# Editing a minibinder against a Chlorella SRPBCC protein

The target was an SRPBCC domain-containing protein from the green alga Chlorella; the sequence used may be just one domain of it.

Target: MGLLTGNICTEIDIDASPDAVWAVLADGGRYADWNPFITQLDGELKAGGKLTMTAKPPGHSGGTFKPTLLTVAPGKELRWRGSLPIPGLFVGEHYFVLEPSAAGKTHLIHGENFKGLLVPMVGGMLKATEVGFSEMNSALKKRVEAAAAAK

Starting binder, 64 residues: SLEGMGPQERADFDELGRIFAEFMRVMGGLHMDDPEAVYLNDPPARDVYLQLKAISAKILAARA

Predicted starting complex, target first:
């Protein structure tokens, strides 16, 4: 990994089908109800669409971003890309990949690839973001599994 | 980490970091939805944005 590039990659196993996980993940209007890391996700979920996303890494003020969706593949992948307005400063590509792991179960890969001049300067914020990803993963698992159990 | 940089490049990245911290302070966090309106109505925000743009361009040019 180069000086101006980085990656966050977290994973979790969820005892529910990829479609069940997707139903919660893609319902951006409900994120404030359960998601400790992404507290707002507004916008039409389609490739090329714009989102308004508010993220709050633990111990940091966070921010509100306007990323562009790259991939919206129901039950399989949600991916978006955002950047700061100054060229070369920071670009992040945030992804969720849902893999069937056994009948009715999902392995979630939740990560971000990023690059730019700020990468060597913001290590603490990126470390807090990785914790935020893990906290979101656990909250997603809890919500999806509770919904499945209620059926 | 800035390890392995020559003295001038390290100084420029340190300056980038300082200017970015000031940008975050003036903007109250990262707010992408109306940066030009803030710039037009708040000279300190405009000045920091221009400084950030200038130091970024300097570093990119030196690395080209």
């Amino acid at each position: 990994m180069g000086l101006l590039t980085g990656n966050i990659c977290t994973e979790i196993d969820i005892d529910a089908s990829p479609d069940a996980v997707w139903a919660v993940l893609a319902d951006g209007g409900r994120y404030a109800d359960w998601n400790p890391f992404i507290t707002q996700l507004d916008g039409e979920l389609k490739a090329g669409g714009k989102l308004t996303m508010t993220a709050k890494p633990p111990g940091h003020s966070g921010g509100t971003f306007k990323p562009t969706l790259l991939t919206v593949a129901p039950g399989k992948e949600l991916r978006w890309r955002g950047s700061l307005p100054i060229p070369g400063l920071f670009v992040g590509e945030h992804y969720f990949v849902l893999e069937p792991s056994a009948a009715g179960k999902t392995h979630l890969i939740h990560g971000e690839n990023f690059k730019g001049l700020l990468v060597p300067m913001v290590g603490g914020m990126l470390k807090a973001t990785e914790v935020g990803f893990s906290e979101m993963n656990s909250a997603l698992k809890k919500r999806v599994e509770a919904a499945a159990a209620a059926k | 980490s800035l390890e392995g940089m020559g003295p001038q490049e390290r100084a420029d990245f340190d300056e980038l970091g300082r200017i970015f911290a000031e940008f975050m302070r003036v903007m109250g966090g990262l707010h992408m939805d109306d940066p030009e309106a803030v710039y037009l109505n708040d000279p300190p925000a405009r000045d920091v944005y221009l400084q950030l743009k200038a130091i970024s361009a300097k570093i990119l040019a030196a690395r080209a």

The site on the target was mostly hydrophobic, comprising the N-terminus, a strand through Thr64 and Phe65, a loop from Leu84 to Phe90, and a patch from Leu117 to Met121. All structures and binding outcomes here were computed, and none was measured. Each variant carried three binder edits and was compared with the template, the best design up to that point.

## Ser1Trp, His31Tyr, Met32Arg

Binder Ser1 and His31 only brushed the target, while Met32 packed on target Phe65, Leu84 and Pro85 and made a backbone hydrogen bond to Thr64. The variant showed much poorer predicted binding. Trp1 reached target Leu3 and Leu4, and Tyr31 found Phe65, but Arg32 held no stable contact. A charge probably suited that greasy surface badly.

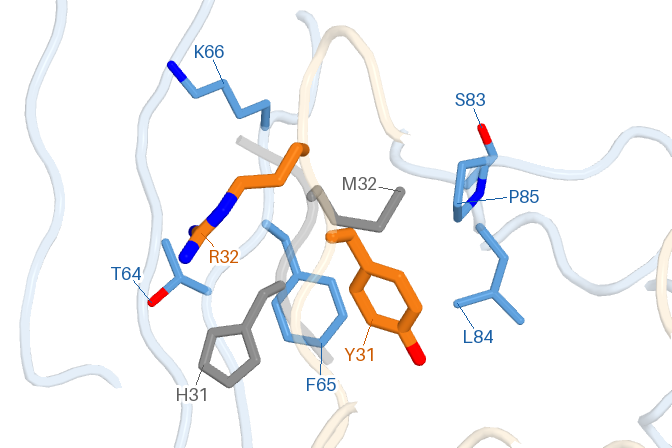
Met32Arg and His31Tyr near target Thr64, Phe65 and Leu84, with old side chains gray, new ones orange and target residues blue. These views use one predicted model apiece and draw its polar contacts as dashes; a bond that most other predictions lack is treated as absent in the text.

## Leu16Met, Gly17Tyr, Met32Trp

In the binder's first helix, Leu16 rested on target Leu117 and Leu118, and Gly17 grazed Met121; loop residue Met32 lay against Phe65. Modelled engagement of the target waned. Met16 kept its partners, Tyr17 packed on target Met121, and Trp32 spread to Phe90. However, binder Leu30 lost its backbone bond to target Thr64, perhaps because the bulky indole displaced the loop.

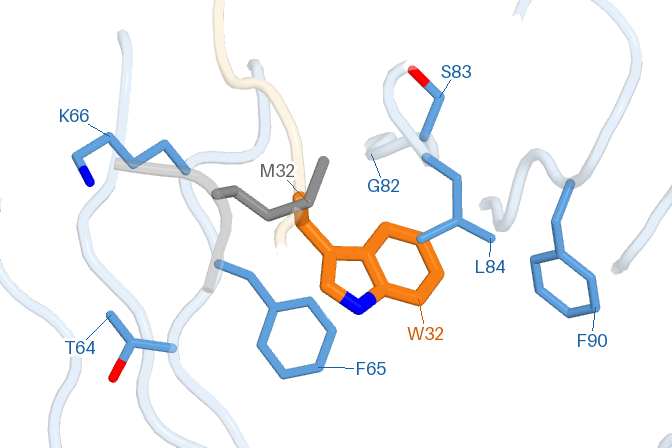
Met32Trp with target Thr64, Phe65, Leu84 and Phe90.

## Leu2Ile, Phe13His, Leu30Gln

Binder Leu2 and Phe13 shared target Pro120 and Met121, while Leu30 packed on Phe65 and Leu84. With these edits, predicted affinity fell sharply. All three replacements made only glancing contact. Histidine and glutamine likely offered too little nonpolar surface for these patches.

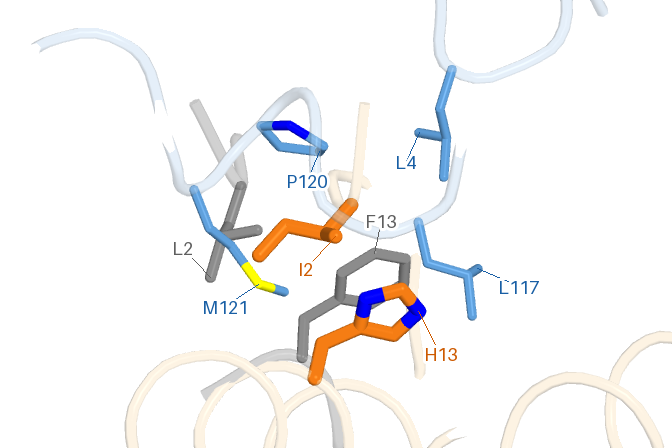
Phe13His and Leu2Ile with target Leu4, Leu117, Pro120 and Met121.

## Phe13Met, Leu30Phe, Ile55Leu

Binder Phe13 spanned target Leu4, Leu117, Pro120 and Met121. Leu30 lay on the target's Phe65 and Leu84, and Ile55, in the third helix, had no lasting partner. Here the takeaway was that predicted binding improved, and this variant became the template. Met13 kept all but target Leu4, and Leu55 stayed off the interface. Phe30 packed on target Phe65, Phe90 and Met125 and added a backbone bond to Gly62. A ring among aromatic neighbours was a plausible gain, though its contribution was not isolated.

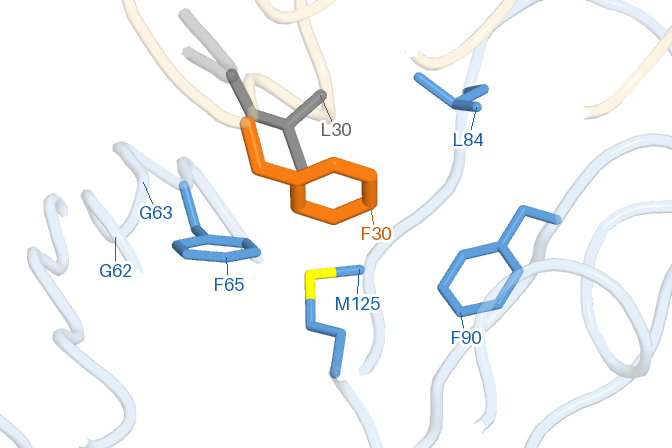
Leu30Phe with target Gly62, Phe65, Phe90 and Met125.

## Asp14Glu, Phe30Met, Tyr49Leu

Binder Asp14 skimmed target Met121, Phe30 sat against Phe65 and Phe90, and Tyr49 covered Pro85 and Ile86. The variant showed far weaker computed binding. Glu14 and Met30 made no stable contact, and Leu49 retained only target Ile86. Giving up both rings probably removed broad surfaces that had seated the binder.

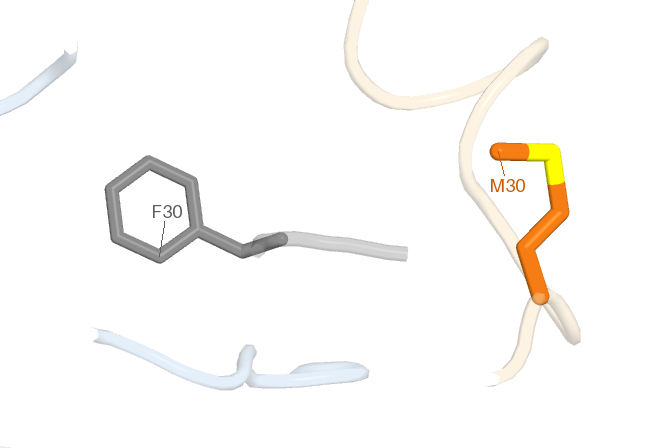
Phe30Met, with the earlier binder laid onto the new pose and no target residues drawn.

## Asp14Ser, Asp33Gln, Tyr39Met

Binder Asp14 was peripheral, but Asp33 hydrogen-bonded to the backbone of target Lys66 and Ser83, and Tyr39, in the second helix, packed on Pro85. Predicted engagement declined. None of the new residues held on to the target. The short carboxylate may have suited those backbone groups better than a longer, neutral amide.

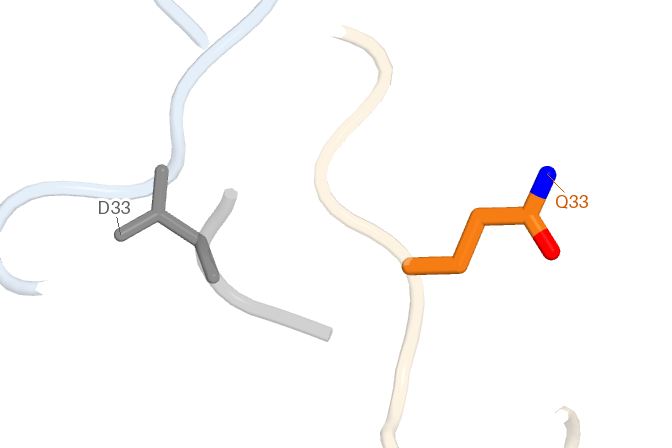
Asp33Gln, with the earlier binder laid onto the new pose and no target residues drawn.

## Asp14Glu, Leu52Phe, Arg63Glu

Binder Asp14 lay at the edge of target Met121, Leu52 packed on Ile86 and Leu89, and Arg63 on Leu4. With these edits, expected affinity dropped steeply. The complex could not be modelled reliably, so crowding at 52 and charge reversal at 63 remained conjectures.

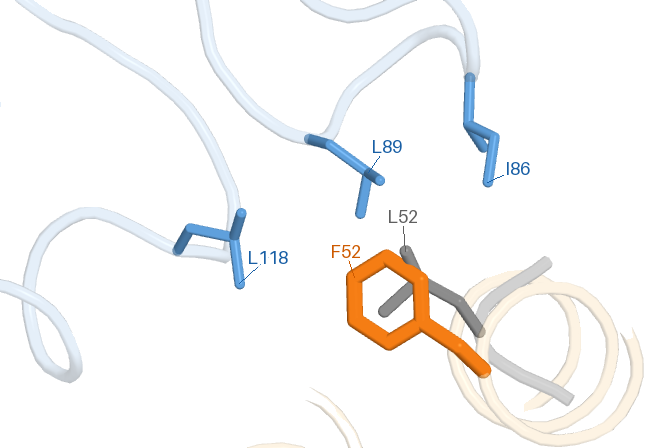
Leu52Phe with target Ile86, Leu89 and Leu118.

## Phe30Leu, Tyr49Ile, Lys53Phe

Binder Phe30 lay against the target's Phe65 strand, while Tyr49 and Lys53 both touched its Ile86. The upshot was that predicted binding deteriorated greatly, with no trustworthy pose. Leucine at 30 had been compatible with a pose in the starting design, so that reversion alone seemed an incomplete explanation.

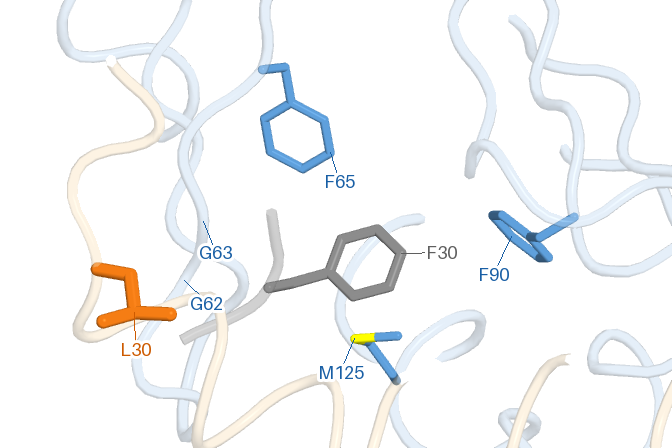
Phe30Leu near target Phe65, Phe90 and Met125, with the variant laid onto the earlier design's pose.

## Phe23Leu, Val26Ala, Ser56Thr

Binder Phe23 and Val26 had no regular target partners, and Ser56 just grazed target Ile86, Leu89 and Leu117. The variant showed better predicted binding and became the template. Thr56 packed on target Ile86 and Leu89, and binder Arg63 picked up Met1. Threonine's extra methyl may have filled a small gap, although Leu23 and Ala26, still off the interface, could have helped indirectly.

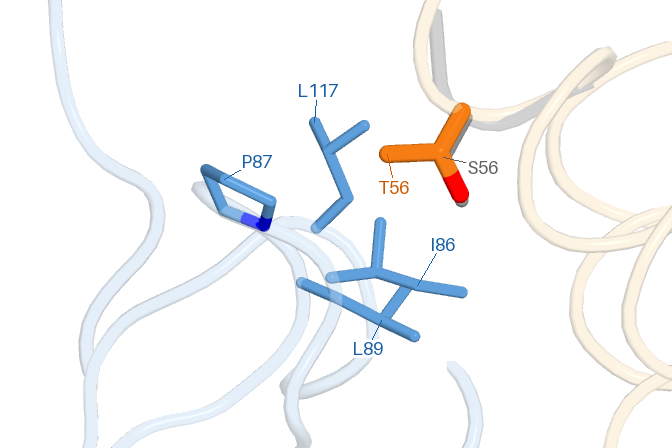
Ser56Thr with target Ile86, Pro87, Leu89 and Leu117.

## His31Leu, Glu36Met, Tyr49Leu

Binder His31 and Glu36 touched the target only lightly, while Tyr49 covered its Pro85 and Ile86. Modelled engagement weakened greatly. Leu31 stayed marginal and Met36 gained target Pro85, but binder residues 39 and 49 both lost it. Prolines pack well against aromatic faces, which methionine probably could not replace.

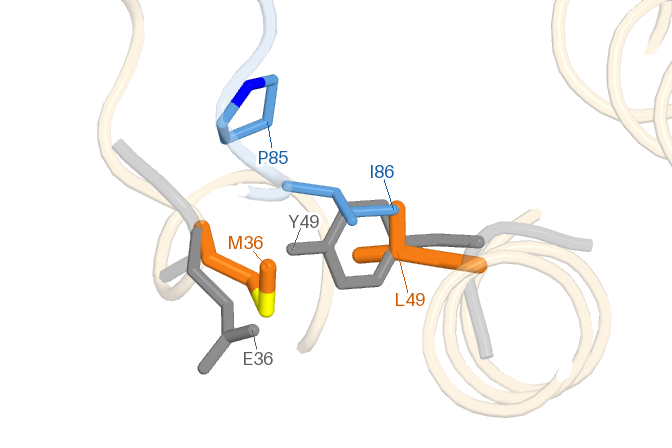
Tyr49Leu and Glu36Met with target Pro85 and Ile86.

## Ser1Asp, Leu16Phe, Thr56Trp

Binder Ser1 brushed target Leu4, Leu16 nestled among Leu89, Leu117 and Leu118, and Thr56 met Ile86 and Leu89. With these edits, predicted affinity plunged, and no reliable pose emerged. Two larger side chains around target Leu89 may have overfilled the space.

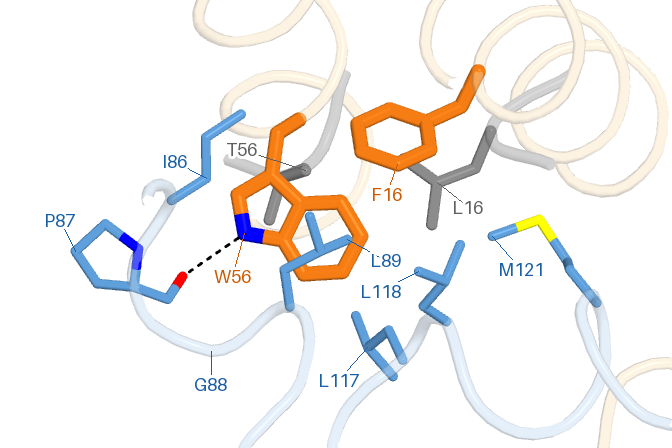
Thr56Trp and Leu16Phe with target Ile86, Leu89, Leu117 and Leu118.

## Met32Phe, Asp33Tyr, Leu52Gln

Binder Met32 reached target Phe65, Leu84 and Phe90, Asp33 bonded to Lys66 and Ser83, and Leu52 packed on Ile86 and Leu89. The verdict was a large deterioration in predicted binding. Gln52 kept its partners, but Phe32 lost target Phe90, Tyr33 lost the hydrogen bonds, and binder Asp34 gave up a salt bridge to target Lys66. Adjacent rings probably disturbed the loop's fit.

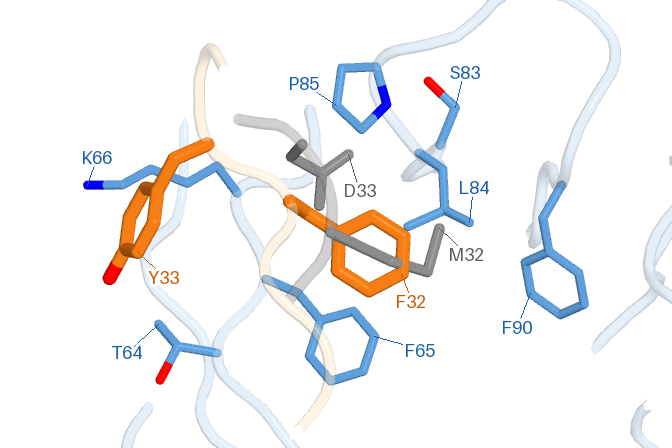
Met32Phe and Asp33Tyr with target Phe65, Lys66, Ser83 and Phe90.

## Met13Phe, Asp14Val, Tyr49Ile

Binder Met13 packed on target Leu117 and Met121, Asp14 skimmed Met121, and Tyr49 lay over Pro85 and Ile86. The variant showed far poorer modelled binding. Phe13 recovered its original contacts and Val14 stayed marginal, but Ile49 scarcely reached the target, and binder Phe30 came off target Thr64 and Phe65. The missing tyrosine was again a likely contributor.

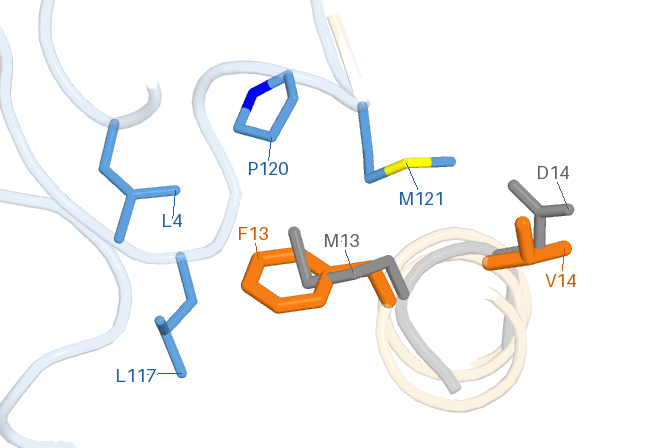
Met13Phe and Asp14Val with target Leu4, Leu117, Pro120 and Met121.

## Leu52Lys, Thr56Ser, Arg63Glu

Binder Leu52 and Thr56 shared target Ile86 and Leu89, while Arg63 packed on Met1 and bonded to the Gly2 backbone. Predicted engagement fell away sharply, leaving no dependable pose. Lysine would have brought charge to a hydrophobic loop, and glutamate could not donate hydrogen bonds as arginine did; either might have mattered.

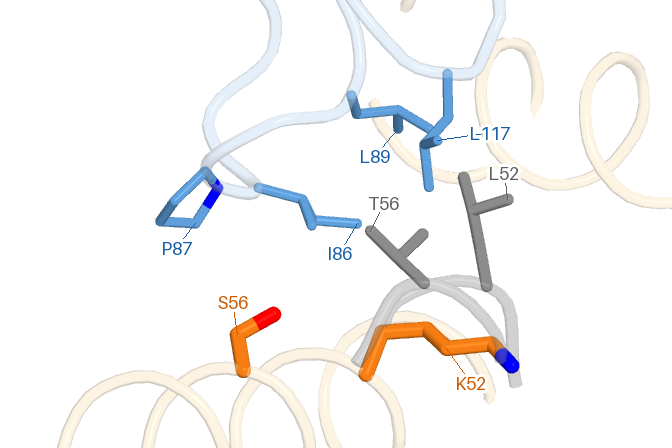
Thr56Ser and Leu52Lys near target Ile86 and Leu89, with the variant laid onto the earlier design's pose.

## Leu16Trp, Phe20Ile, Phe30Trp

Binder Leu16 and Phe20 flanked target Leu118, and Phe30 packed on Phe65. With these edits, computed affinity fell a long way. No pose was convincing enough to read contacts from, but the tryptophans may have been too large.

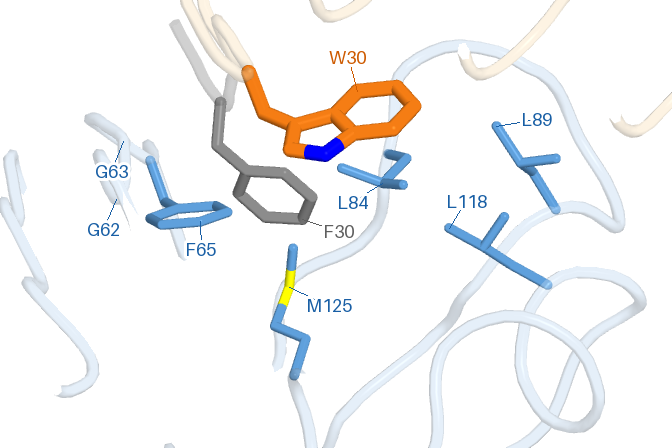
Phe30Trp with target Gly62, Phe65, Leu84 and Met125.

## Asp14Glu, His31Val, Pro35Asp

These binder residues were all peripheral: Asp14 near target Met121, His31 near Thr64 and Leu84, and Pro35 near Pro85. The takeaway was improved predicted binding, and all three edits were kept. The new side chains remained marginal, but binder Met32 gained a backbone bond to target Lys66, and binder Asp34 gained one to Ser83 plus a salt bridge to Lys50. Valine's preference for extended backbone, or the removal of proline, may have let the loop settle. Glu14 had also appeared in two variants predicted to be much weaker, so its role was unclear.

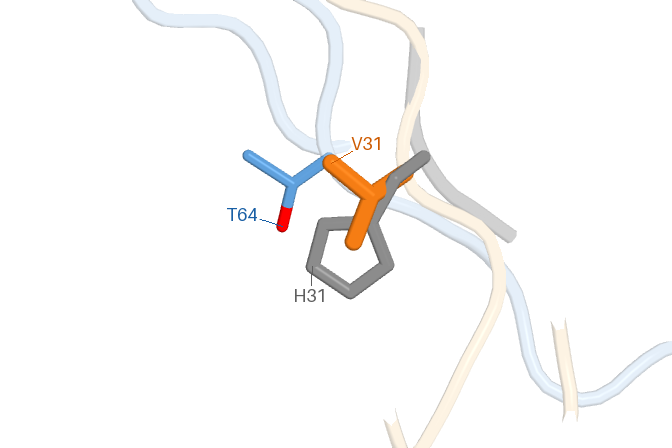
His31Val beside target Thr64.

## Phe20Tyr, Met32Arg, Tyr39Ala

Binder Phe20 packed on target Leu84 and Leu118, Met32 was backbone-bonded to Thr64 and Lys66 amid hydrophobic contacts, and Tyr39 rested on Pro85. The variant showed much weaker predicted binding. Tyr20 kept only target Leu118, Arg32 only Phe65, and Ala39 nothing. Arginine again seemed ill suited to a nonpolar niche, though all three edits shed contacts.

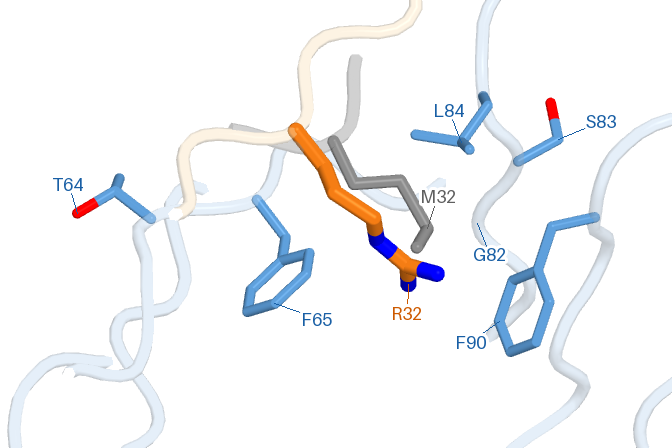
Met32Arg with target Thr64, Phe65, Leu84 and Phe90.

## The final design and what the target wants

The best design carried Phe13Met, Asp14Glu, Phe23Leu, Val26Ala, Leu30Phe, His31Val, Pro35Asp, Ile55Leu and Ser56Thr. It was predicted to bind far better than the start, with a confidently modelled interface.

Final binder: SLEGMGPQERADMEELGRIFAELMRAMGGFVMDDDEAVYLNDPPARDVYLQLKALTAKILAARA

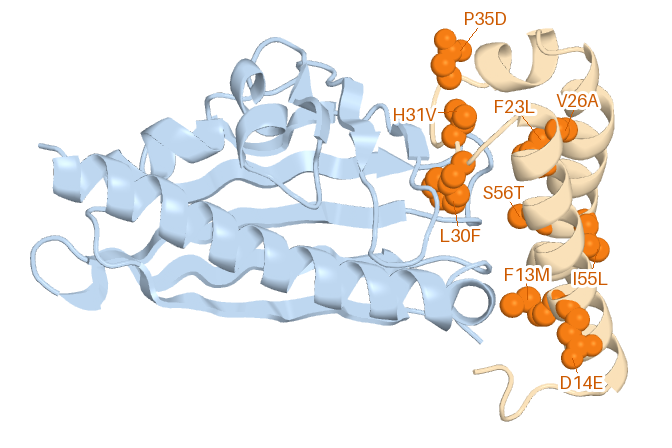
The final complex, with the target pale blue, the binder pale orange and side chains that differ from the start as orange spheres.

Because edits came in threes, individual preferences remained inferences. In the binder loop, the predictions favored Phe30 and a flexible, nonpolar Met32 against target Phe65, with backbone bonds to Thr64 and Lys66. Aspartates at 33 and 34 supplied negative charge for target Lys50.

Along the target's Pro85 to Leu89 loop, they favored binder tyrosines at 39 and 49, a leucine at 52 and a small threonine at 56. Binder Met13, Leu16 and Phe20 provided hydrophobic cover for target Leu117 and Leu118, while Arg63 met the target's N-terminus.

The changes to avoid, on these predictions, were aliphatic replacements for Tyr49, arginine or rings at 32, bulky aromatics at 16 and 56, polar residues at 30 and 52, and glutamate at 63. Extra side-chain contacts counted for little in variants where the binder loop lost its backbone pairing with the target.